# Nanobody design against 3-deoxy-manno-octulosonate cytidylyltransferase

The target was 3-deoxy-manno-octulosonate cytidylyltransferase, an enzyme that activates the sugar Kdo for bacterial lipopolysaccharide synthesis.

Target sequence: MPQAVVVIPARWASKRFPGKVLAPLAGRPLVLHACGIASRARTVRRVIVATDDDRVRHAVEEAGFEAAMTAPDHPSGTDRVAEVARGLEEAIVIGLQADEPFLEPGDLDALASAVAAPGGPRLATLAAPLRGREAWLDPNAVKVAAAADGRALYFSRAPIPYVRRGGLLEQPPAGGPPACARLHVGVYAWRREALLEFAGLPPSPLEKAEGLEQLRALEAGWRVLVLPASGRPMGVDTPEDLERAEREFGRTTGTGPR

Starting nanobody: QVQLQESGGGLVQAGGSLRLSCAVSGITGPVDYYYWYRQAPGKQRELVAIILKKGVTLYADSAKGRFTISRDNTKNTVYLQMDNLKPEDTAVYYCNAAVGYSHYWGQGTQVTVSS

Here is the predicted structure of the unmutated complex.
Amino acid sequence: MPQAVVVIPARWASKRFPGKVLAPLAGRPLVLHACGIASRARTVRRVIVATDDDRVRHAVEEAGFEAAMTAPDHPSGTDRVAEVARGLEEAIVIGLQADEPFLEPGDLDALASAVAAPGGPRLATLAAPLRGREAWLDPNAVKVAAAADGRALYFSRAPIPYVRRGGLLEQPPAGGPPACARLHVGVYAWRREALLEFAGLPPSPLEKAEGLEQLRALEAGWRVLVLPASGRPMGVDTPEDLERAEREFGRTTGTGPR
Amino acid sequence: QVQLQESGGGLVQAGGSLRLSCAVSGITGPVDYYYWYRQAPGKQRELVAIILKKGVTLYADSAKGRFTISRDNTKNTVYLQMDNLKPEDTAVYYCNAAVGYSHYWGQGTQVTVSS
């Protein structure tokens, strides 16, 4: 069984949701849900919250999880993960966002196993089915197109793939997304050396146009493997997303928001 | 039934002080975390302060140095001492209490800071 380290980048600042990583979800700061998920994965030796703020560090450490202080000026969460990974000995690093409270631990194990396999990819990530036209059109929901063998072909905020049906006046068509349209779930497993190499590459043209750093890997010619996510992963980017997440916990426990 | 009751709001002149309280009733276990949030008209609810399970206190940038969160575990009550108040602090203030795997919001108390 491969041995992985999960690094959870968790900065204080958030444009749309200030203090998001410490906001309560089901009685716990949001970041602690990601810590719990990572701790239950069988391939995960160690869980480290990478932050730029003592408030996040204190909350994480008070709950019994490891935190590392990282430079405040990283342009991305992946660069913050890479800073931590530089000091690690483990060959597999998983970047898990603090705002993914519904990922299944088994999905982290699947990612680690895929990257660890002989001839495996430098980078693997997850995708889930798109649920309806609204998500397909939403530029904050990242879509991924992948080949039959799981290799990522492209990621976009646009409603990909282009569906060649319907009239010329309705694009994308009124119907829902095709079955091959998938929602990217922003969890990455890396070979450690590949992550360090990736962090050293300059931002690429498609990456800058889309605001999607994984496109740097595609433009560098890397094979990026896309695995299916289990369950119904849900990210938290806004206070409204947190309210939805709280209702989901309440539905499963019977203690939802009043 | 778990209930949270905020009190201590009101009208105050800029530079003044208020002390908010939030009493938790109807619980069967200890409160793990307390939060204070606030919401000004037309704005999103924002974090003000947290007091952690072991008593560590954390503050949003807007509150640091002026506000003090504290708790009395014998009364299941959290406090927010607000000093050097500014018109920008005008908002409805909400407490949140985390008990086990649940958390609960109060109804809010209005704080109005006149210039």
């Amino acid at each position: 069984m491969p041995q992985a380290v999960v690094v959870i980048p968790a900065r204080w600042a958030s444009k749309r949701f200030p203090g998001k990583v410490l906001a309560p979800l089901a009685g716990r700061p949001l970041v602690l849900h990601a810590c719990g998920i990572a701790s239950r994965a069988r391939t995960v030796r160690r869980v480290i919250v990478a932050t730029d703020d003592d408030r996040v560090r204190h909350a994480v450490e008070e709950a019994g999880f490891e935190a590392a202080m990282t430079a405040p000026d990283h342009p991305s969460g992946t660069d913050r993960v890479a800073e931590v990974a530089r000091g690690l000995e483990e060959a597999i690093v998983i970047g898990l966002q603090a705002d993914e409270p519904f990922l299944e631990p088994g999905d982290l194990d699947a990612l680690a196993s895929a990257v660890a396999a002989p001839g495996g990819p430098r980078l693997a990530t997850l995708a889930a089915p798109l649920r309806g036209r609204e998500a397909w059109l939403d530029p904050n929901a990242v879509k991924v197109a992948a080949a039959a063998d799981g290799r990522a072909l492209y990621f976009s905020r646009a409603p990909i793939p282009y569906v060649r049906r319907g009239g010329l006046l309705e694009q994308p068509p009124a119907g829902g997304p095709p079955a091959c349209a998938r929602l990217h779930v922003g969890v990455y497993a890396w070979r450690r050396e590949a992550l360090l190499e990736f962090a050293g590459l300059p931002p690429s043209p498609l990456e800058k146009a889309e605001g999607l750093e994984q496109l740097r890997a595609l433009e560098a010619g890397w094979r990026v493997l896309v695995l299916p996510a289990s369950g119904r992963p849900m990210g938290v980017d806004t206070p409204e997303d947190l309210e939805r997440a709280e209702r989901e916990f309440g539905r499963t426990t019977g203690t939802g928001p009043r | 039934q778990v209930q949270l009751q905020e009190s201590g709001g009101g009208l105050v002149q800029a530079g003044g002080s208020l002390r908010l309280s939030c009493a938790v009733s109807g619980i069967t276990g200890p409160v793990d975390y307390y939060y204070w949030y606030r919401q000004a008209p037309g704005k999103q609810r924002e974090l003000v302060a947290i007091i952690l399970k072991k008593g560590v206190t954390l503050y949003a940038d807007s509150a640091k140095g002026r506000f003090t969160i504290s708790r009395d575990n014998t009364k299941n009550t959290v406090y927010l001492q607000m000093d050097n108040l500014k018109p920008e602090d005008t908002a409805v203030y909400y407490c949140n209490a985390a008990v086990g795997y649940s958390h609960y919001w109060g109804q809010g108390t209005q704080v109005t800071v006149s210039s």

The site centred on the target's Leu22 to Pro29 stretch and a helical patch bearing Arg55, His58, Ala59 and Glu62. Numbering is sequential along each chain, with no antibody scheme. All structures and binding effects here were predicted by computation, not measured. Each variant was made from, and compared with, the best design so far, called the current lead.

## 1. Positions 35 and 52

With aspartate in place of Tyr35 and valine in place of Leu52, the binder's predicted hold loosened sharply. No reliable pose emerged. Tyr35 in CDR1 had rested on the target's Pro24, and Leu52 in CDR2 on its Ala59 and Glu62. A short, charged side chain is a poor partner for proline, and valine reaches less far than leucine, so either could have been responsible.

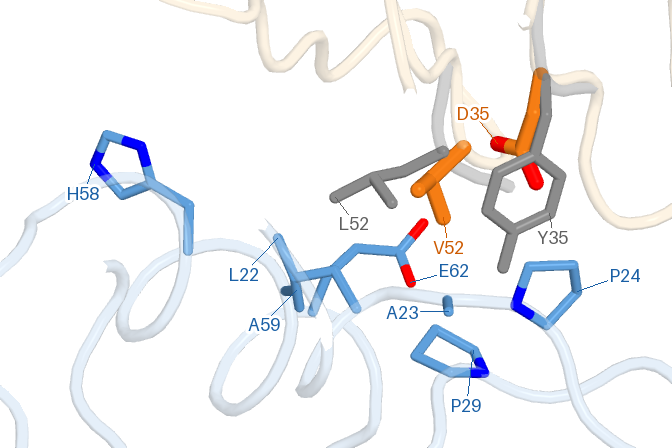
Asp35 and Val52 overlaid on the earlier pose near target Pro24, Ala59 and Glu62, with old side chains gray, new ones orange and target residues blue. Here and below, any dashes link polar atoms that lie close in one sampled model; the text follows the consensus of the predictions, so the two can differ.

## 2. Positions 33 and 59

After arginine went in place of both Tyr33 and Tyr59, predicted affinity was far lower. Tyr33 had packed against the target's Pro29, and the backbone of Tyr59 had hydrogen-bonded to its Arg55. The variant could not be placed with confidence, perhaps because it added positive charge near target Arg28 and Arg55.

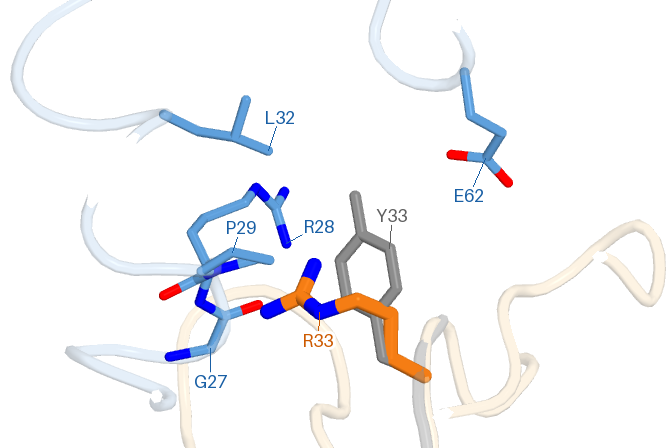
Arg33 overlaid on the earlier pose near target Arg28 and Pro29.

## 3. Position 102

Consider arginine in place of Ser102: relative to the current lead, predicted affinity was raised. This CDR3 residue went from grazing the target's Ala26 and Gly27 to grazing Gly254 as well, while the binder's His103 lost a hydrogen bond to target Glu246. These contacts did not explain the gain. The mutation was carried forward.

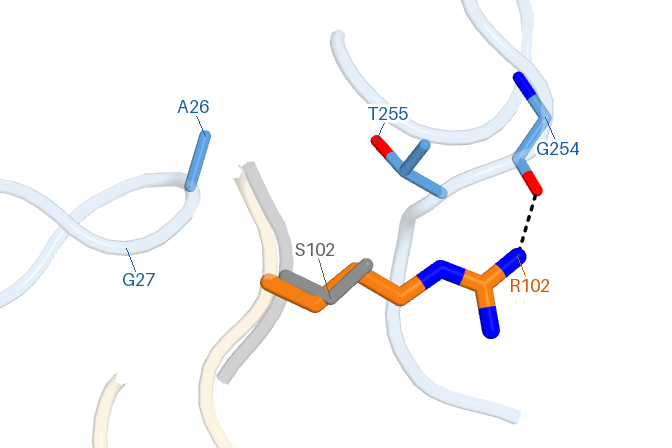
Arginine in place of Ser102, with target Ala26, Gly27 and Gly254.

## 4. Positions 56 and 101

Two mutations, lysine in place of Val56 and arginine in place of Tyr101, strengthened predicted binding. Lys56 lay against the target's His58, as valine had. Arg101 kept the tyrosine's light touch on target Ala26 and Gly27 and also brushed Thr253. Neither could be credited alone, and both joined the current lead.

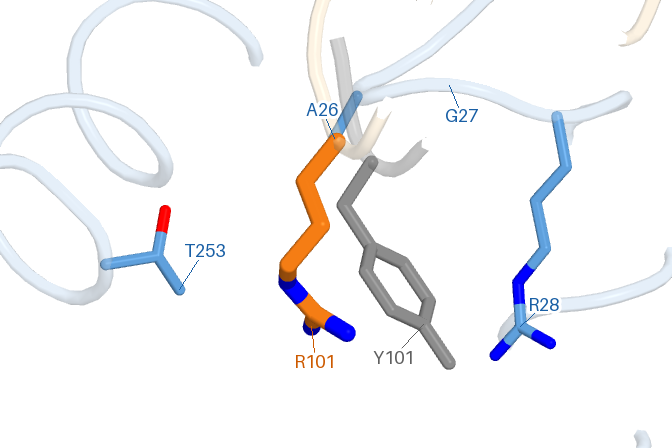
Arginine in place of Tyr101, with target Ala26, Gly27 and Thr253.

## 5. Positions 56 and 103

Isoleucine in place of Lys56 and serine in place of His103 left the nanobody about as good a predicted binder. Ile56 lost steady contact with the target's His58. His103 had packed along target Pro24 to Gly27 and hydrogen-bonded to the backbone of Leu25, Gly27 and Arg28. Ser103 kept Pro24, bonded to the Ala26 and Gly27 backbone, and reached Glu246 through its own backbone. A small polar residue seemed able to serve here, but the current lead stayed.

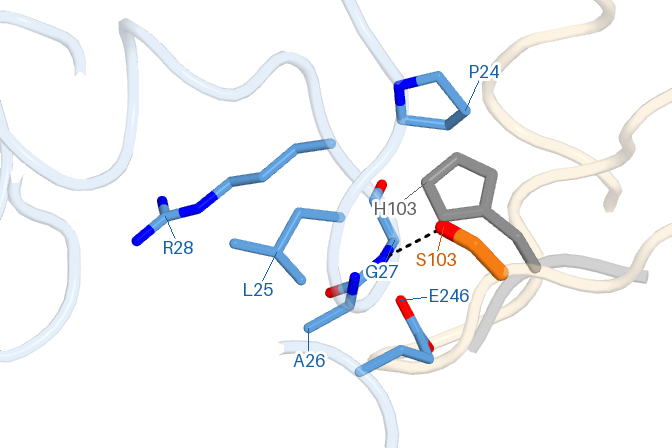
Serine in place of His103, with target Pro24 to Arg28 and Glu246.

## 6. Position 30

With isoleucine in place of Pro30, the predicted hold was much looser. Neither residue steadily touched the target. Elsewhere, the binder's Tyr33 lost its packing on target Arg28, Asn96 lost Pro24, and Lys53 lost its backbone hydrogen bond to Glu62. Proline restricts the backbone, so it may have held CDR1 in a shape that supported these contacts.

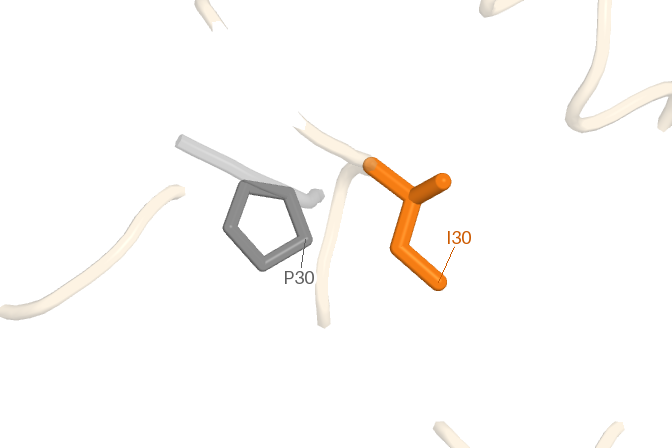
Isoleucine in place of Pro30, with no target residue close enough to draw.

## 7. Positions 35 and 59

After serine went in place of Tyr35 and phenylalanine in place of Tyr59, computed affinity was far lower. No dependable pose was found. In the current lead, Tyr35 both packed on the target's Pro24 and hydrogen-bonded to the Leu22 backbone, and serine was probably too short for either job. Phenylalanine could in principle keep the backbone bond to target Arg55, but its effect was not isolated.

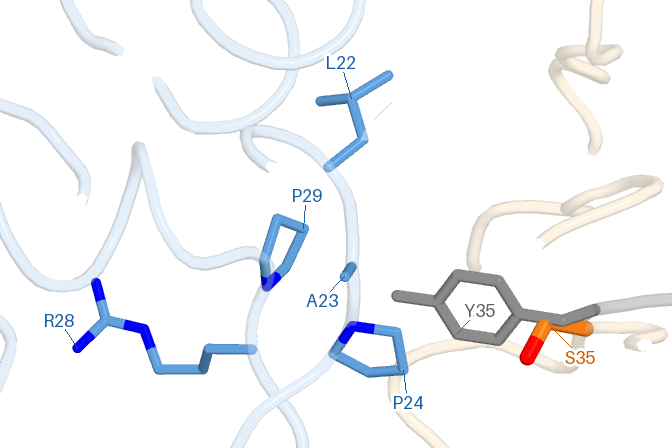
Serine in place of Tyr35, with target Leu22, Ala23 and Pro24.

## 8. Positions 58 and 96

Consider glutamine in place of Leu58 and glycine in place of Asn96: predicted affinity was greatly lowered. Leu58 had packed against the target's Arg55 and His58, and Asn96 against its Pro24. The variant's pose was uncertain. Making one contact polar and removing the other side chain plausibly weakened both patches at once.

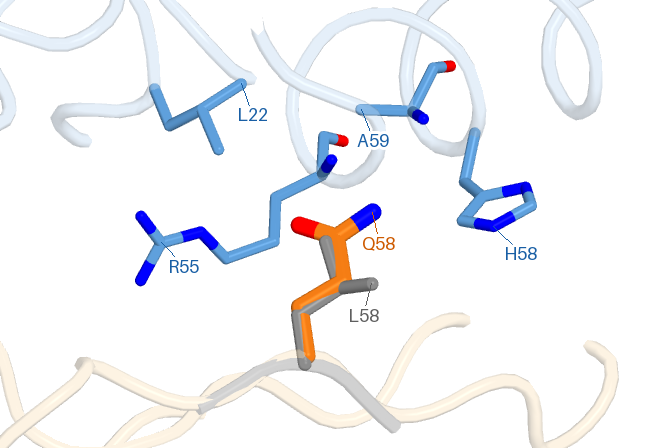
Gln58 overlaid on the earlier pose near target Arg55 and His58.

## 9. Positions 54 and 101

A mutation in each of CDR2 and CDR3, phenylalanine in place of Lys54 and glutamine in place of Arg101, severely weakened predicted binding. No trustworthy pose resulted. Lys54 had packed on the target's Glu62 and bonded to it through the backbone, whereas Arg101 only skimmed the target. Losing a positive charge beside the glutamate was the likelier cause, though unproven.

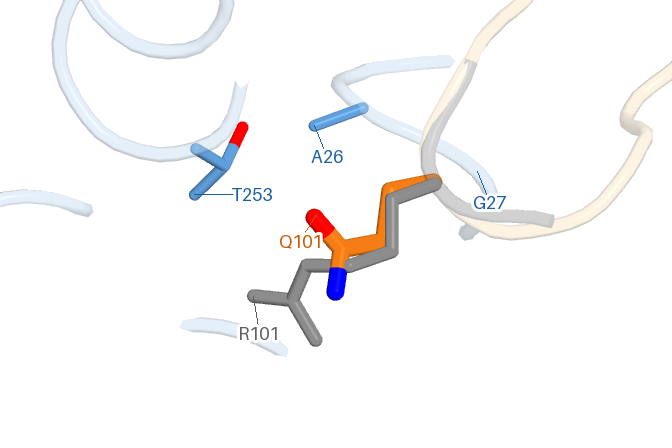
Gln101 overlaid on the earlier pose near target Ala26, Gly27 and Thr253.

## 10. Positions 58 and 59

Methionine in place of Leu58 and phenylalanine in place of Tyr59 left the nanobody a far weaker predicted binder. Both original residues had contacted the target's Arg55, and Leu58 its His58 too. Although the mutations were conservative, no convincing pose remained. Leucine's branched shape or the tyrosine hydroxyl may have mattered in ways the contacts did not reveal.

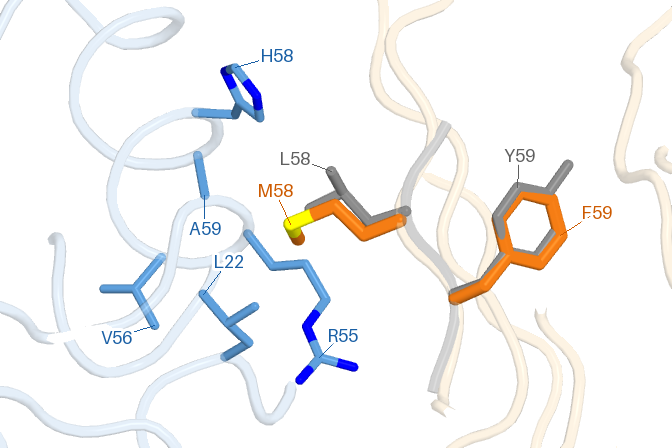
Met58 and Phe59 overlaid on the earlier pose near target Arg55 and His58.

## 11. Positions 57 and 103

With glycine in place of Thr57 and asparagine in place of His103, the predicted hold tightened. Position 57 made no steady contact before or after, but the binder's Lys53 gained packing on target Glu62. Asn103 packed only on target Pro24, and its hydrogen bonds went to the backbone of Leu25, Ala26 and Gly27, where histidine's had gone to Leu25, Gly27 and Arg28. An amide suits exposed backbone, and glycine may have let CDR2 settle, but their shares were unknown. Both were carried forward.

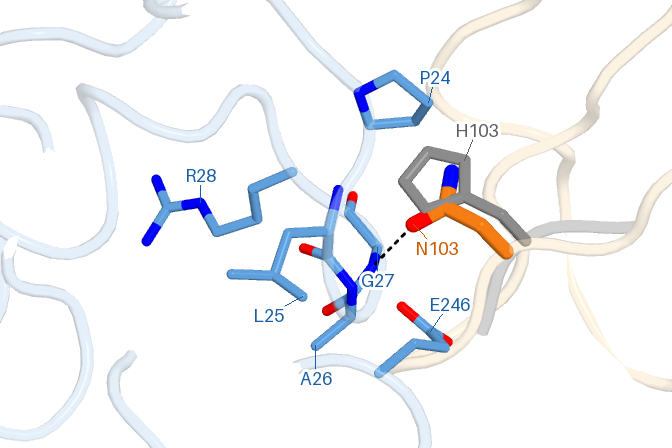
Asparagine in place of His103, with target Pro24, Leu25, Ala26 and Gly27.

## 12. Positions 52 and 53

After tyrosine went in place of Leu52 and arginine in place of Lys53, predicted affinity was lower. Tyr52 kept the target's Ala59 and Glu62 but lost His58. Arg53 made no steady contact, and both it and the binder's Lys54 lost their packing and backbone bonds to target Glu62. The bulkier pair may have pushed this turn off the helix.

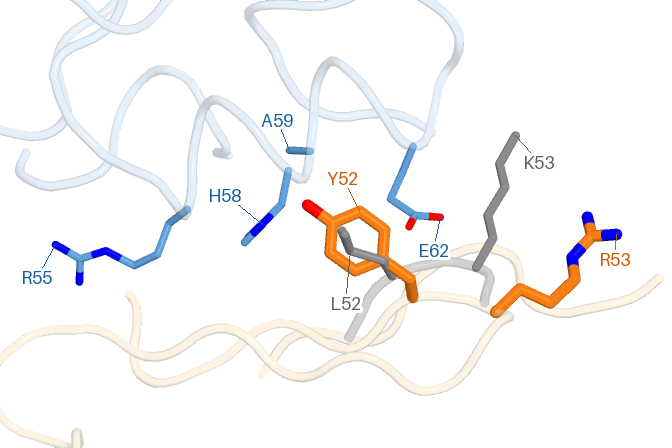
Tyr52 and Arg53 in place of leucine and lysine, with target His58, Ala59 and Glu62.

## 13. Position 100

Consider serine in place of Gly100: predicted affinity was neither clearly raised nor lowered. Glycine's faint contact with the target's Ala26 and Gly27 disappeared, as did the packing of binder Lys53 on target Glu62. Neither seemed essential, and the current lead was kept.

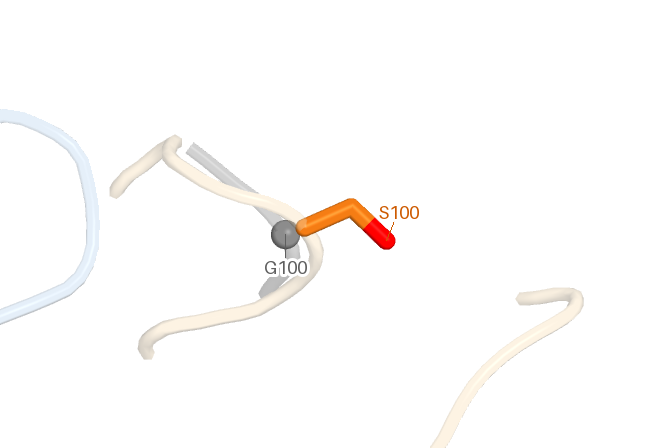
Serine in place of Gly100, with no target residue within drawing range.

## 14. Positions 35 and 59

Two tyrosine mutations, glycine in place of Tyr35 and isoleucine in place of Tyr59, greatly weakened predicted binding. The pose was unreliable. Glycine had no side chain to cover the target's Ala23 and Pro24 or bond to its Leu22 backbone. Isoleucine might also have disturbed the strand that bonded to target Arg55.

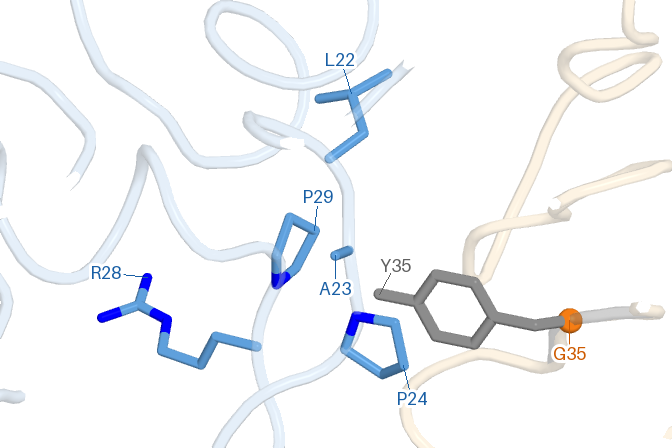
Gly35 overlaid on the earlier pose near target Leu22, Ala23 and Pro24.

## 15. Positions 35 and 101

Serine in place of Tyr35 and valine in place of Arg101 left the nanobody a much weaker predicted binder. It had no well-defined pose. Valine removed a positive charge near the target's Arg28, which by itself might have helped. Suspicion therefore fell on losing the tyrosine's contacts with target Leu22 to Pro24, this time with Tyr59 intact.

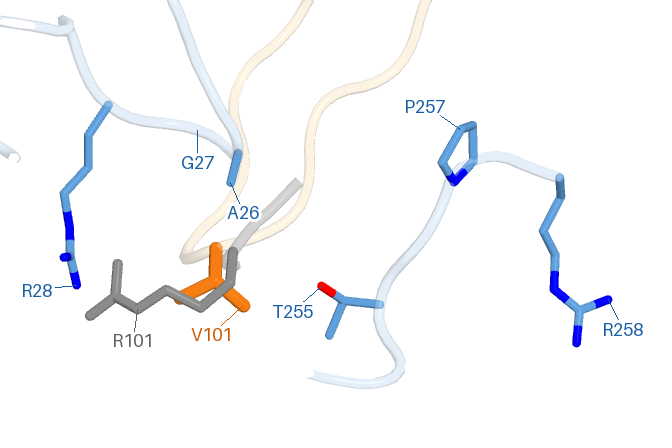
Valine in place of Arg101, with target Ala26, Gly27 and Arg28.

## 16. Positions 101 and 102

With tyrosine in place of Arg101 and asparagine in place of Arg102, the predicted hold stayed about level. Tyr101 removed the like-charge pairing with the target's Arg28 and grazed its Ala26, Gly27 and Thr255. Asn102 traded light contacts for a hydrogen bond to the target's Thr255 backbone, while binder Lys53 lost its packing on Glu62. These changes may have cancelled or simply been minor. The current lead stood.

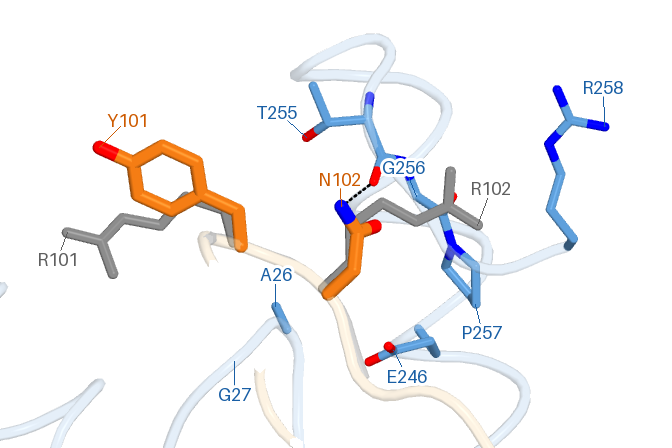
Tyr101 and Asn102 in place of two arginines, with target Ala26, Gly27 and Thr255.

## 17. Position 101

After leucine went in place of Arg101, predicted affinity was about the same. Leucine only brushed the target's Ala26 and Gly27, and removing the charge near its Arg28 brought no clear benefit. This tolerance suggested that the partner mutations had driven the losses in variants 9 and 15. Arg101 was retained.

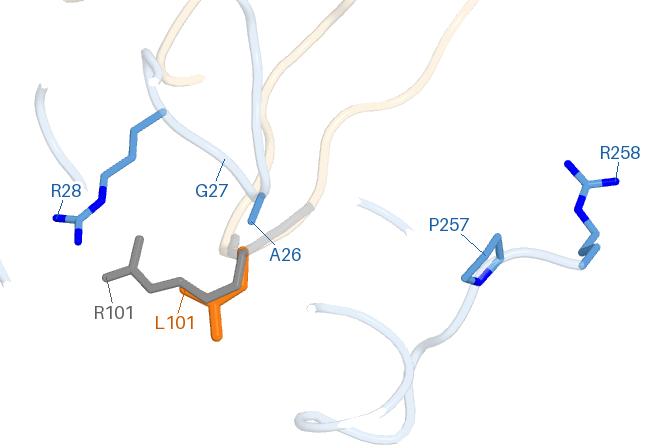
Leucine in place of Arg101, with target Ala26, Gly27 and Arg28.

## The final design

The best design was variant 11, carrying Lys56, Gly57, Arg101, Arg102 and Asn103. It was predicted to bind far better than the starting nanobody, with a confidently modelled interface.

Final sequence: QVQLQESGGGLVQAGGSLRLSCAVSGITGPVDYYYWYRQAPGKQRELVAIILKKGKGLYADSAKGRFTISRDNTKNTVYLQMDNLKPEDTAVYYCNAAVGRRNYWGQGTQVTVSS

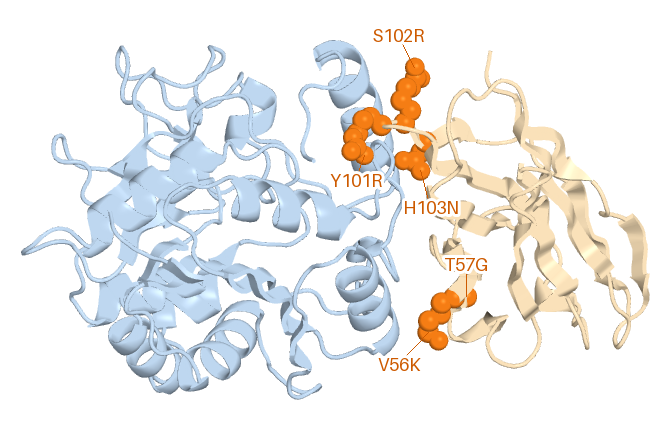
The final complex, with the target pale blue, the binder pale orange and side chains that differ from the start as orange spheres.

## What the target wanted

Along the target's Leu22 to Pro29 stretch, the predictions favored aromatic packing and backbone hydrogen bonds. The binder's Tyr33, Tyr35 and Tyr37 covered the two prolines, while a compact polar residue at 103, asparagine in the best design, bonded to the backbone between them.

At the helix, they favored keeping Leu52 and Leu58 for packing, Lys53 and Lys54 beside target Glu62, and Tyr59 at target Arg55. The binder's Asp61 formed a salt bridge with that arginine, but was never varied. Positions 100 to 102 were more forgiving.

The predictions argued against replacing Pro30, enlarging 52 and 53 together, shrinking Tyr35, or changing Leu58 or Tyr59. Only the Pro30 warning came from a single mutation; the others rested on paired changes.